A lysine on the last helix of the target, a four helix bundle protein from Clostridium, lay at the centre of the site, between a hydrophobic strip and a more polar stretch. The binder was an 86-residue minibinder. All structures were computed, and changes in binding are a structure prediction model's assessment of each interface, not measurements.

Target: MSKSILIEKSYQFSLDIVSLYYNMINNNEYTISKQILKSGTSIGANVREANFAESKADFIHKIKIAQKECSETIYWLDIIKDSNRMDYEVKKLHIDSLIIMKILCNTIKSIKLNKNSLP

Starting binder: SPEILQELVRTLFRILNKLDNGEATEEDMREFKDALAGFLRLAFGDDDDDDDDDDDGGDEALDELARIVADDPEARQYLRRLLRAQ

Predicted complex (target, then binder):
């Protein structure tokens, strides 16, 4: 498996999201927890699929899906942070999601500038 | 370029220290955001650092990240750990 910083960070982020999910369901939160689990783990899944891209367009498409999932994940983390009815520690996840979003954007910019033929 | 990366890291530590002391200015924060963008590009992104001017979703994420770090000592501590790994 090719070792990529984006792949590694998005995978560790997925593991941290799973930990949040179990903390939430252990506290009887079953609705937002499902949403953030799905979106949060989909970031890394799409990053990994992009590794098998057959074209620049295919690669960009997969990374854009990861961006969409990351944006949704940031939204759920904001909801958890700002709600006075939910008391979960999400500071590290929030920072990591913003870092991952910047890395995803940088990745697309690099490919569009034609720095490499195919990642 | 290891030299550019180390210069960015030094800039980030300097401004983090100013934030801890309540001494960071608006100019310091603009410099912080620029250094943070460069750091994330060089440490976690591609090898080319000569053009970084237009990045819609990335600019918004960078702005939010800078705001969190400016407001939260724990966020500053986490960023310091990321910087030390370089």
């Amino acid at each position: 498996m090719s070792k990529s910083i984006l792949i590694e960070k998005s995978y560790q982020f997925s593991l941290d999201i799973v930990s949040l999910y179990y903390n939430m369901i252990n506290n009887n939160e079953y609705t937002i927890s499902k949403q953030i689990l799905k979106s949060g783990t989909s970031i890394g899944a799409n990053v990994r699929e992009a590794n098998f891209a057959e074209s620049k367009a295919d690669f960009i498409h997969k990374i854009k899906i990861a961006q969409k999932e990351c944006s949704e994940t940031i939204y759920w983390l904001d909801i958890i942070k700002d709600s006075n009815r939910m008391d979960y520690e999400v500071k590290k996840l929030h920072i990591d999601s913003l870092i991952i979003m910047k890395i995803l954007c940088n990745t697309i910019k690099s490919i569009k500038l034609n720095k490499n033929s195919l990642p | 370029s290891p030299e550019i990366l180390q210069e960015l890291v030094r800039t980030l530590f300097r401004i983090l220290n100013k934030l801890d002391n309540g001494e960071a200015t608006e100019e310091d924060m603009r410099e912080f955001k620029d250094a943070l963008a460069g750091f994330l590009r060089l440490a976690f992104g591609d090898d080319d650092d000569d053009d970084d001017d237009d990045d819609d979703g990335g600019d918004e994420a960078l702005d939010e990240l800078a705001r969190i770090v400016a407001d939260d000592p724990e966020a500053r501590q986490y960023l310091r750990r990321l910087l030390r790994a370089q």

The binder's helix 2 set L40 against that lysine, K102, and F44 against target I5, K9 and I103. An aspartate-rich loop followed, helix 3 lay along target H94, I95, L98 and M101, and helix 4 reached target K91, K92 and D96.

The first design, D59G+L82D, ranked level with the start, which remained the running best. In helix 3, residue 59 gave up only a glancing contact with target K102. In helix 4, D82 formed a salt bridge with target K9 but approached the like-charged D96, and binder Y78 lost its hydrogen bond to D96. Gains and losses may have cancelled.

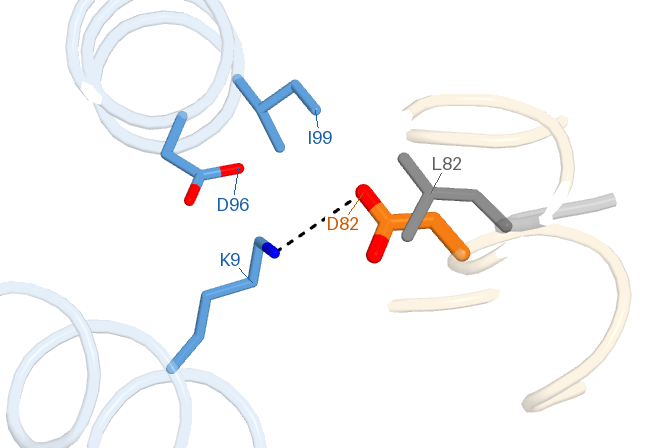
L82D beside target K9, D96 and I99, with the old side chain gray, the new one orange and target residues blue. These views use one predicted model apiece and draw its polar contacts as dashes; only those that persist from model to model count as bonds in the text.

D46G+L82I was predicted to bind better and became the running best. Loop residue 46 lost its hydrogen bond to target S110, while I82 only grazed target I99. Binder D55 gained a salt bridge with target K109, so glycine may have let the loop settle differently, though neither mutation was tested alone.

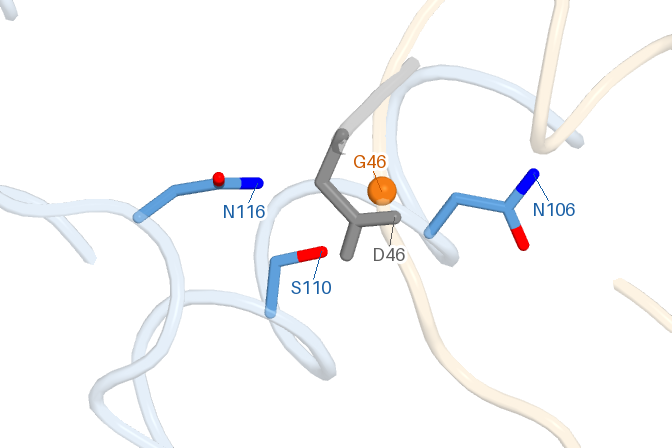
D46G with target N106, S110 and N116.

L40H+E74D ranked far worse. L40 had packed on target I99 and K102, and E74 in helix 4 had paired with target K91. The variant could not be placed reliably, leaving no new contacts to read, but a polar histidine plausibly suited that greasy spot poorly.

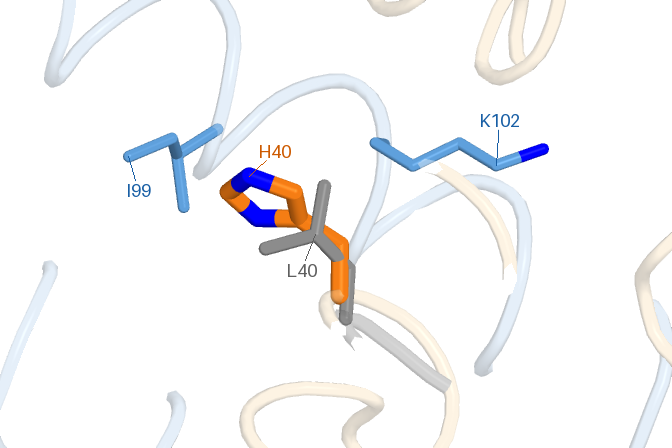
L40H, laid onto the earlier pose, with target I99 and K102.

D47P+L65I was superior by the score and was carried forward. D47 had hardly reached the target, whereas proline packed on its N106, K109 and S110, perhaps also stiffening the loop. In helix 3, residue 65 shifted from target I95 and L98 to L98 and I99, and binder L62 came to rest on target K102. Either mutation could have contributed.

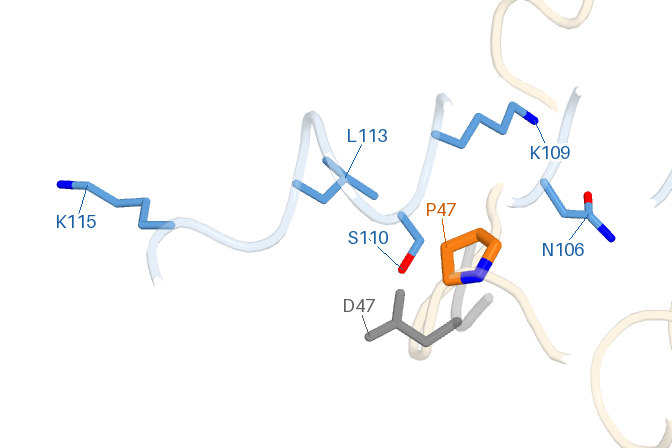
D47P with target N106, K109, S110, L113 and K115.

I65P+I82N ranked far below the running best, with no dependable pose. I65 had covered target L98 and I99, while I82 was peripheral. Since position 82 had tolerated aspartate, the likelier cause was proline disrupting helix 3.

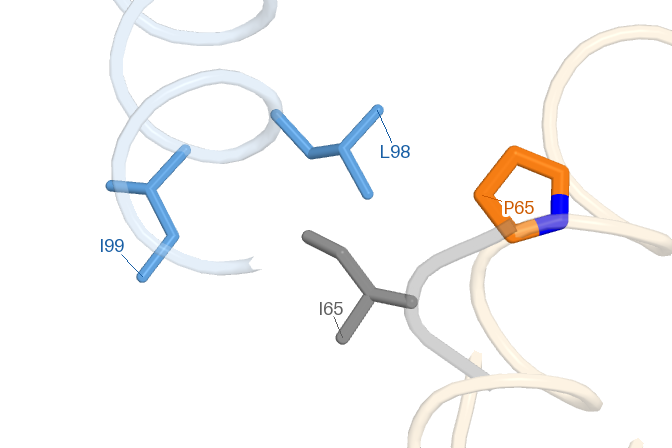
I65P, overlaid on the earlier pose, with target L98 and I99.

D53E+Y78Q was predicted to bind much worse. Loop residue 53 had no lasting contact in either form. In helix 4, glutamine kept the tyrosine's hydrogen bond to target D96 and still touched K92 and I95, but no longer packed on D96. Binder L62 also left target K102. The ring's broad surface probably supplied something the hydrogen bond could not.

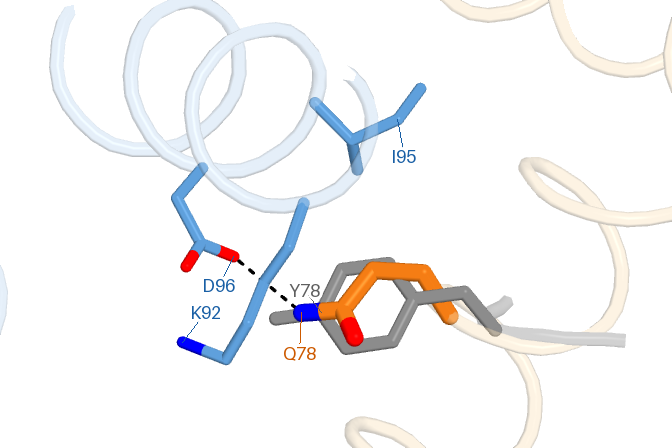
Y78Q with target K92, I95 and D96.

D51E+E74F left the ranking essentially unchanged and was not kept. Loop residue 51 still just brushed target K109. F74 packed on target K91 and K92, giving up the salt bridge to K91 but also a repulsion from target E89, apparently an even trade.

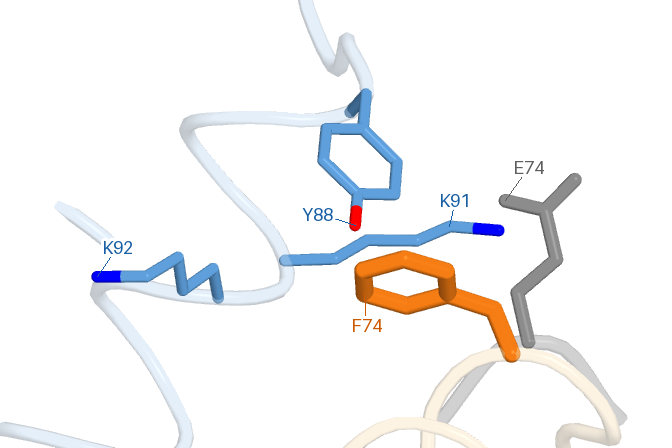
E74F with target Y88, K91 and K92.

F44L+A75L was inferior by the score. L44 retained target I5 and I103 but lost K9, and binder L62 slipped off target K102. In helix 4, L75 added packing on target K91 and I95, where alanine had scarcely reached. The loss of aromatic reach at 44 may have outweighed that gain.

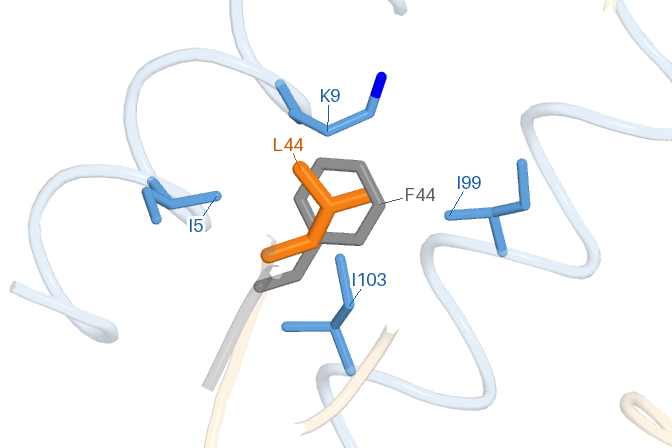
F44L with target I5, K9, I99 and I103.

With L62Q+E64F, both in helix 3, the design ranked far worse. Q62 barely met target K102, where leucine had packed. F64 stayed on target L98 and removed a repulsion from target D78, yet binder A61 and I65 lost target M101 and I99, respectively. Helix 3 seemed less well seated.

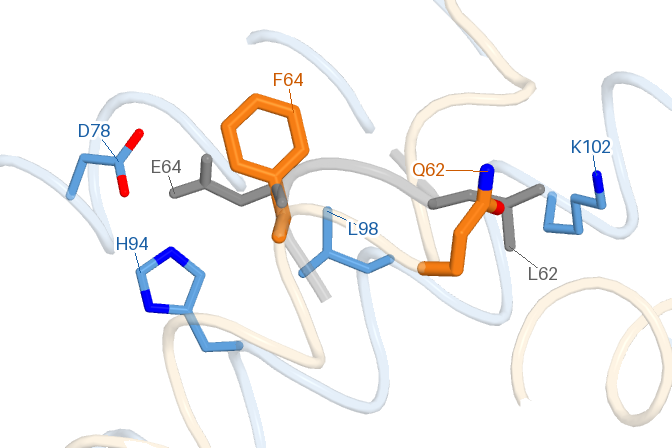
L62Q and E64F with target D78, H94, L98 and K102.

The loop pair D50L+D55A was predicted to bind worse. D50 traded its salt bridge with target K109 for leucine packing on L113, and A55 lost the aspartate's bridge to target K102. Binder D52 took over K109, so the uncompensated loss at K102, which binder L62 also left, may have mattered more.

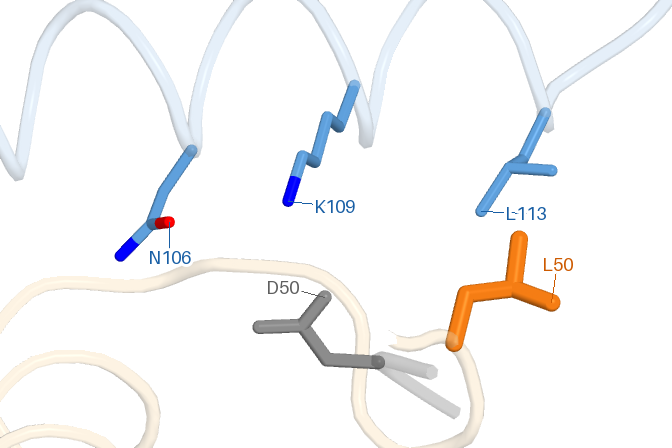
D50L with target N106, K109 and L113.

D51L+E74D ranked on a par with the running best and was set aside. L51 gained packing on target L113 to no evident benefit, and D74 kept the salt bridge to target K91 while escaping E89. This tolerance of E74D pointed to L40H as the source of the earlier collapse.

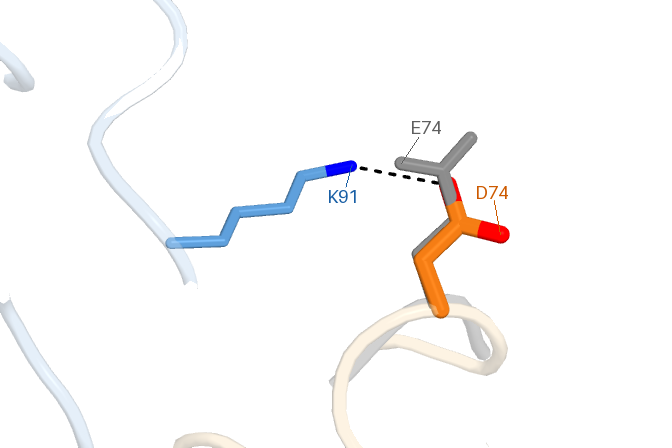
E74D with target K91.

G45D+D55E ranked worse. At the start of the loop, G45 had skimmed target N106, and the aspartate held no contact. E55 kept its charge but lost the bridge to target K102. That pairing may have depended on side-chain length, or the loop may have needed glycine's flexibility.

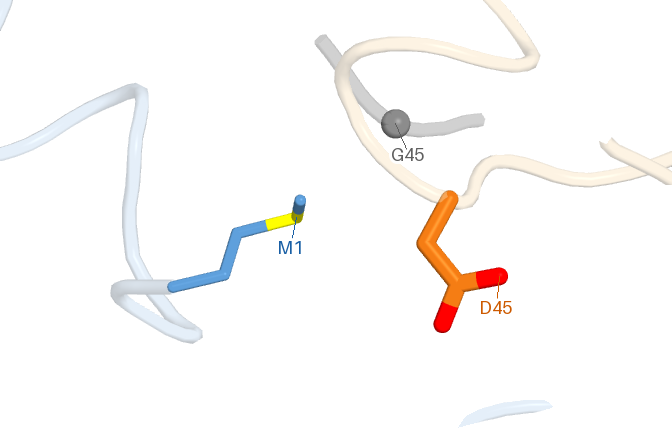
G45D with target M1.

D50W+I68S proved far inferior by the score. Tryptophan replaced the salt bridge to target K109 with packing on the same lysine. In helix 3, I68 had covered target H94 and I95, while serine hardly reached I95. Uncovering that patch was a plausible cost, although the two effects were not separated.

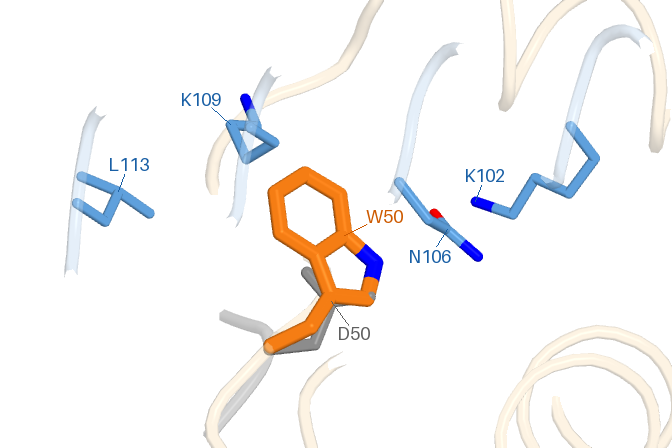
D50W with target K102, N106, K109 and L113.

L40V+F44Y, both in helix 2, was predicted to bind better and became the running best. The smaller V40 kept target K102 but released I99, which Y44 picked up while retaining I5, K9 and I103. The two may have worked together, with valine making room for the larger side chain.

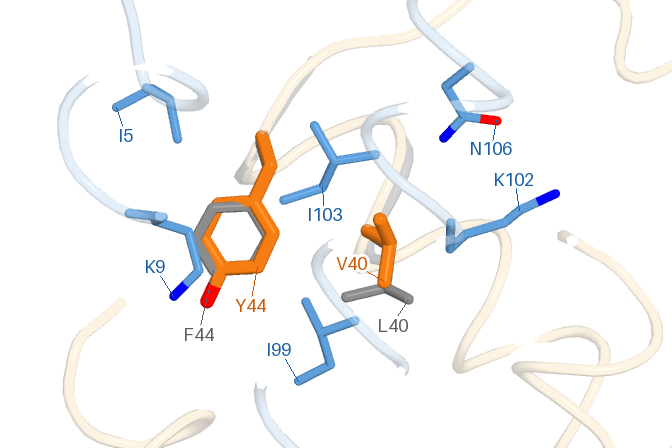
L40V and F44Y with target I5, K9, I99, K102, I103 and N106.

D56F+G58L ranked much worse. Loop residue D56 had packed on target C105, and phenylalanine found no stable partner. Early in helix 3, L58 pressed on target K102, which glycine had only skirted, while binder A61, L62 and I65 each lost a contact. The added bulk may have wedged the helix away.

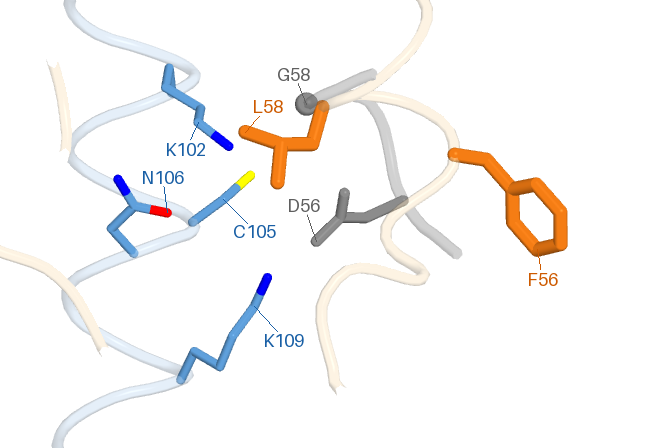
D56F and G58L with target K102, C105, N106 and K109, the old binder laid onto the new pose.

For Y44K+D72Q, predicted binding was far worse, and no reliable pose emerged. Y44 had spanned four target residues, and D72, in the loop before helix 4, had paired with target K91. Lysine would have put a positive charge among isoleucines and beside target K9, though the loss of D72's charge could also have hurt.

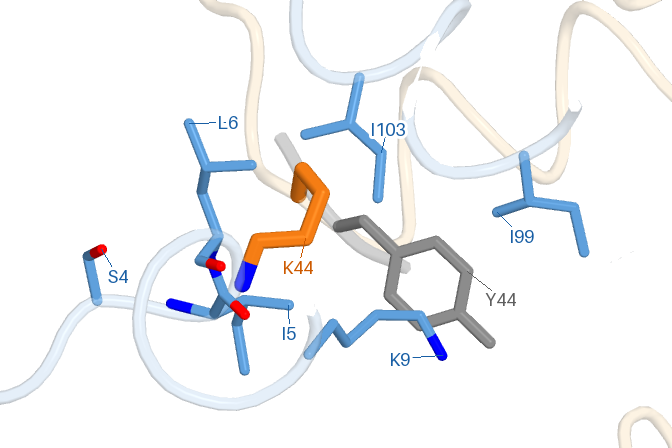
Y44K, laid onto the earlier pose, with target S4, I5, L6, K9, I99 and I103.

D50A+E64Q made no real difference to the ranking and was not adopted. A50 gave up salt bridges to target K102 and K109, while Q64 stayed on target L98 and replaced repulsion with hydrogen bonds to target D78 and H94. Either these effects offset each other or both were small.

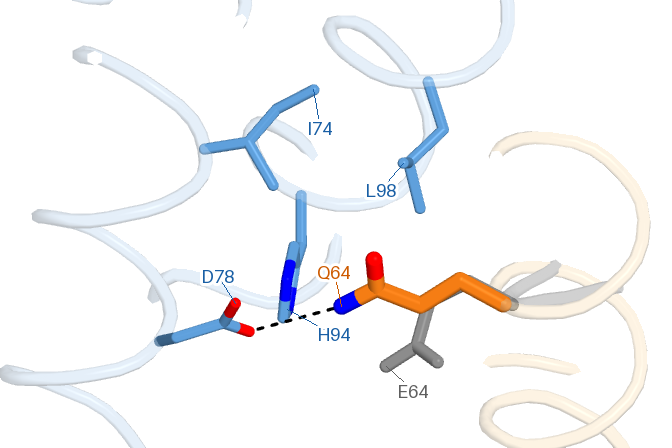
E64Q with target I74, D78, H94 and L98.

D51N+A75D ranked about the same, leaving the running best in place. Residue 51 remained marginal near target K109. D75 packed on target K91 and I95 without forming a salt bridge, and binder D72 lost its packing on K91. As with leucine, more contact at 75 brought no evident gain.

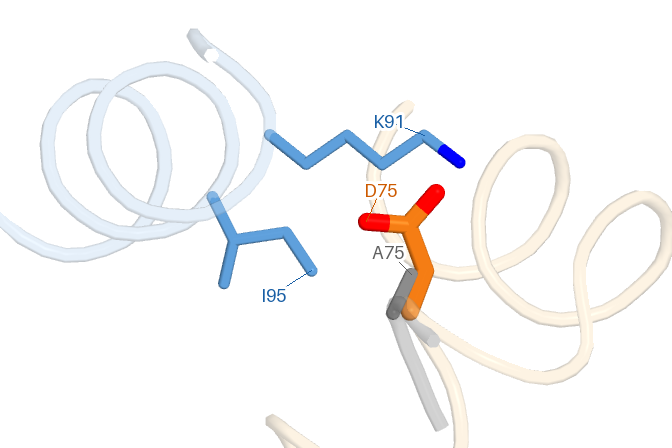
A75D with target K91 and I95.

The best design overall carried L40V+F44Y+D46G+D47P+L65I+L82I. It ranked far better than the start, with a confidently predicted interface.

Final binder: SPEILQELVRTLFRILNKLDNGEATEEDMREFKDALAGFVRLAYGGPDDDDDDDDDGGDEALDEIARIVADDPEARQYLRRILRAQ

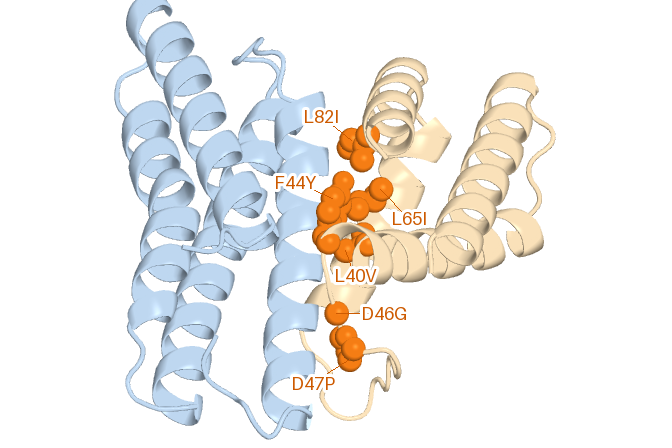
The final complex, with the target pale blue, the binder pale orange and the changed side chains as orange spheres.

Because mutations came in pairs, individual preferences remained inferences. The predictions favored an aromatic at binder 44 over target I5, K9, I99 and I103, a compact hydrophobe at 40 against K102, and a tyrosine at 78 over K92, I95 and D96. They also favored an intact helix 3, with A61, L62, I65 and I68 covering the target's strip from H94 to K102. In the loop, glycine at 46 and proline at 47 accompanied gains, and aspartates suited the target's lysines, notably at 55 near K102 and, less certainly, at 72 near K91. Binder positions 51, 74 and 82 tolerated varied chemistry. The changes to avoid were polar replacements at 40, 62 or 68, loss of the rings at 44 or 78, proline within helix 3, and added bulk around 56 and 58.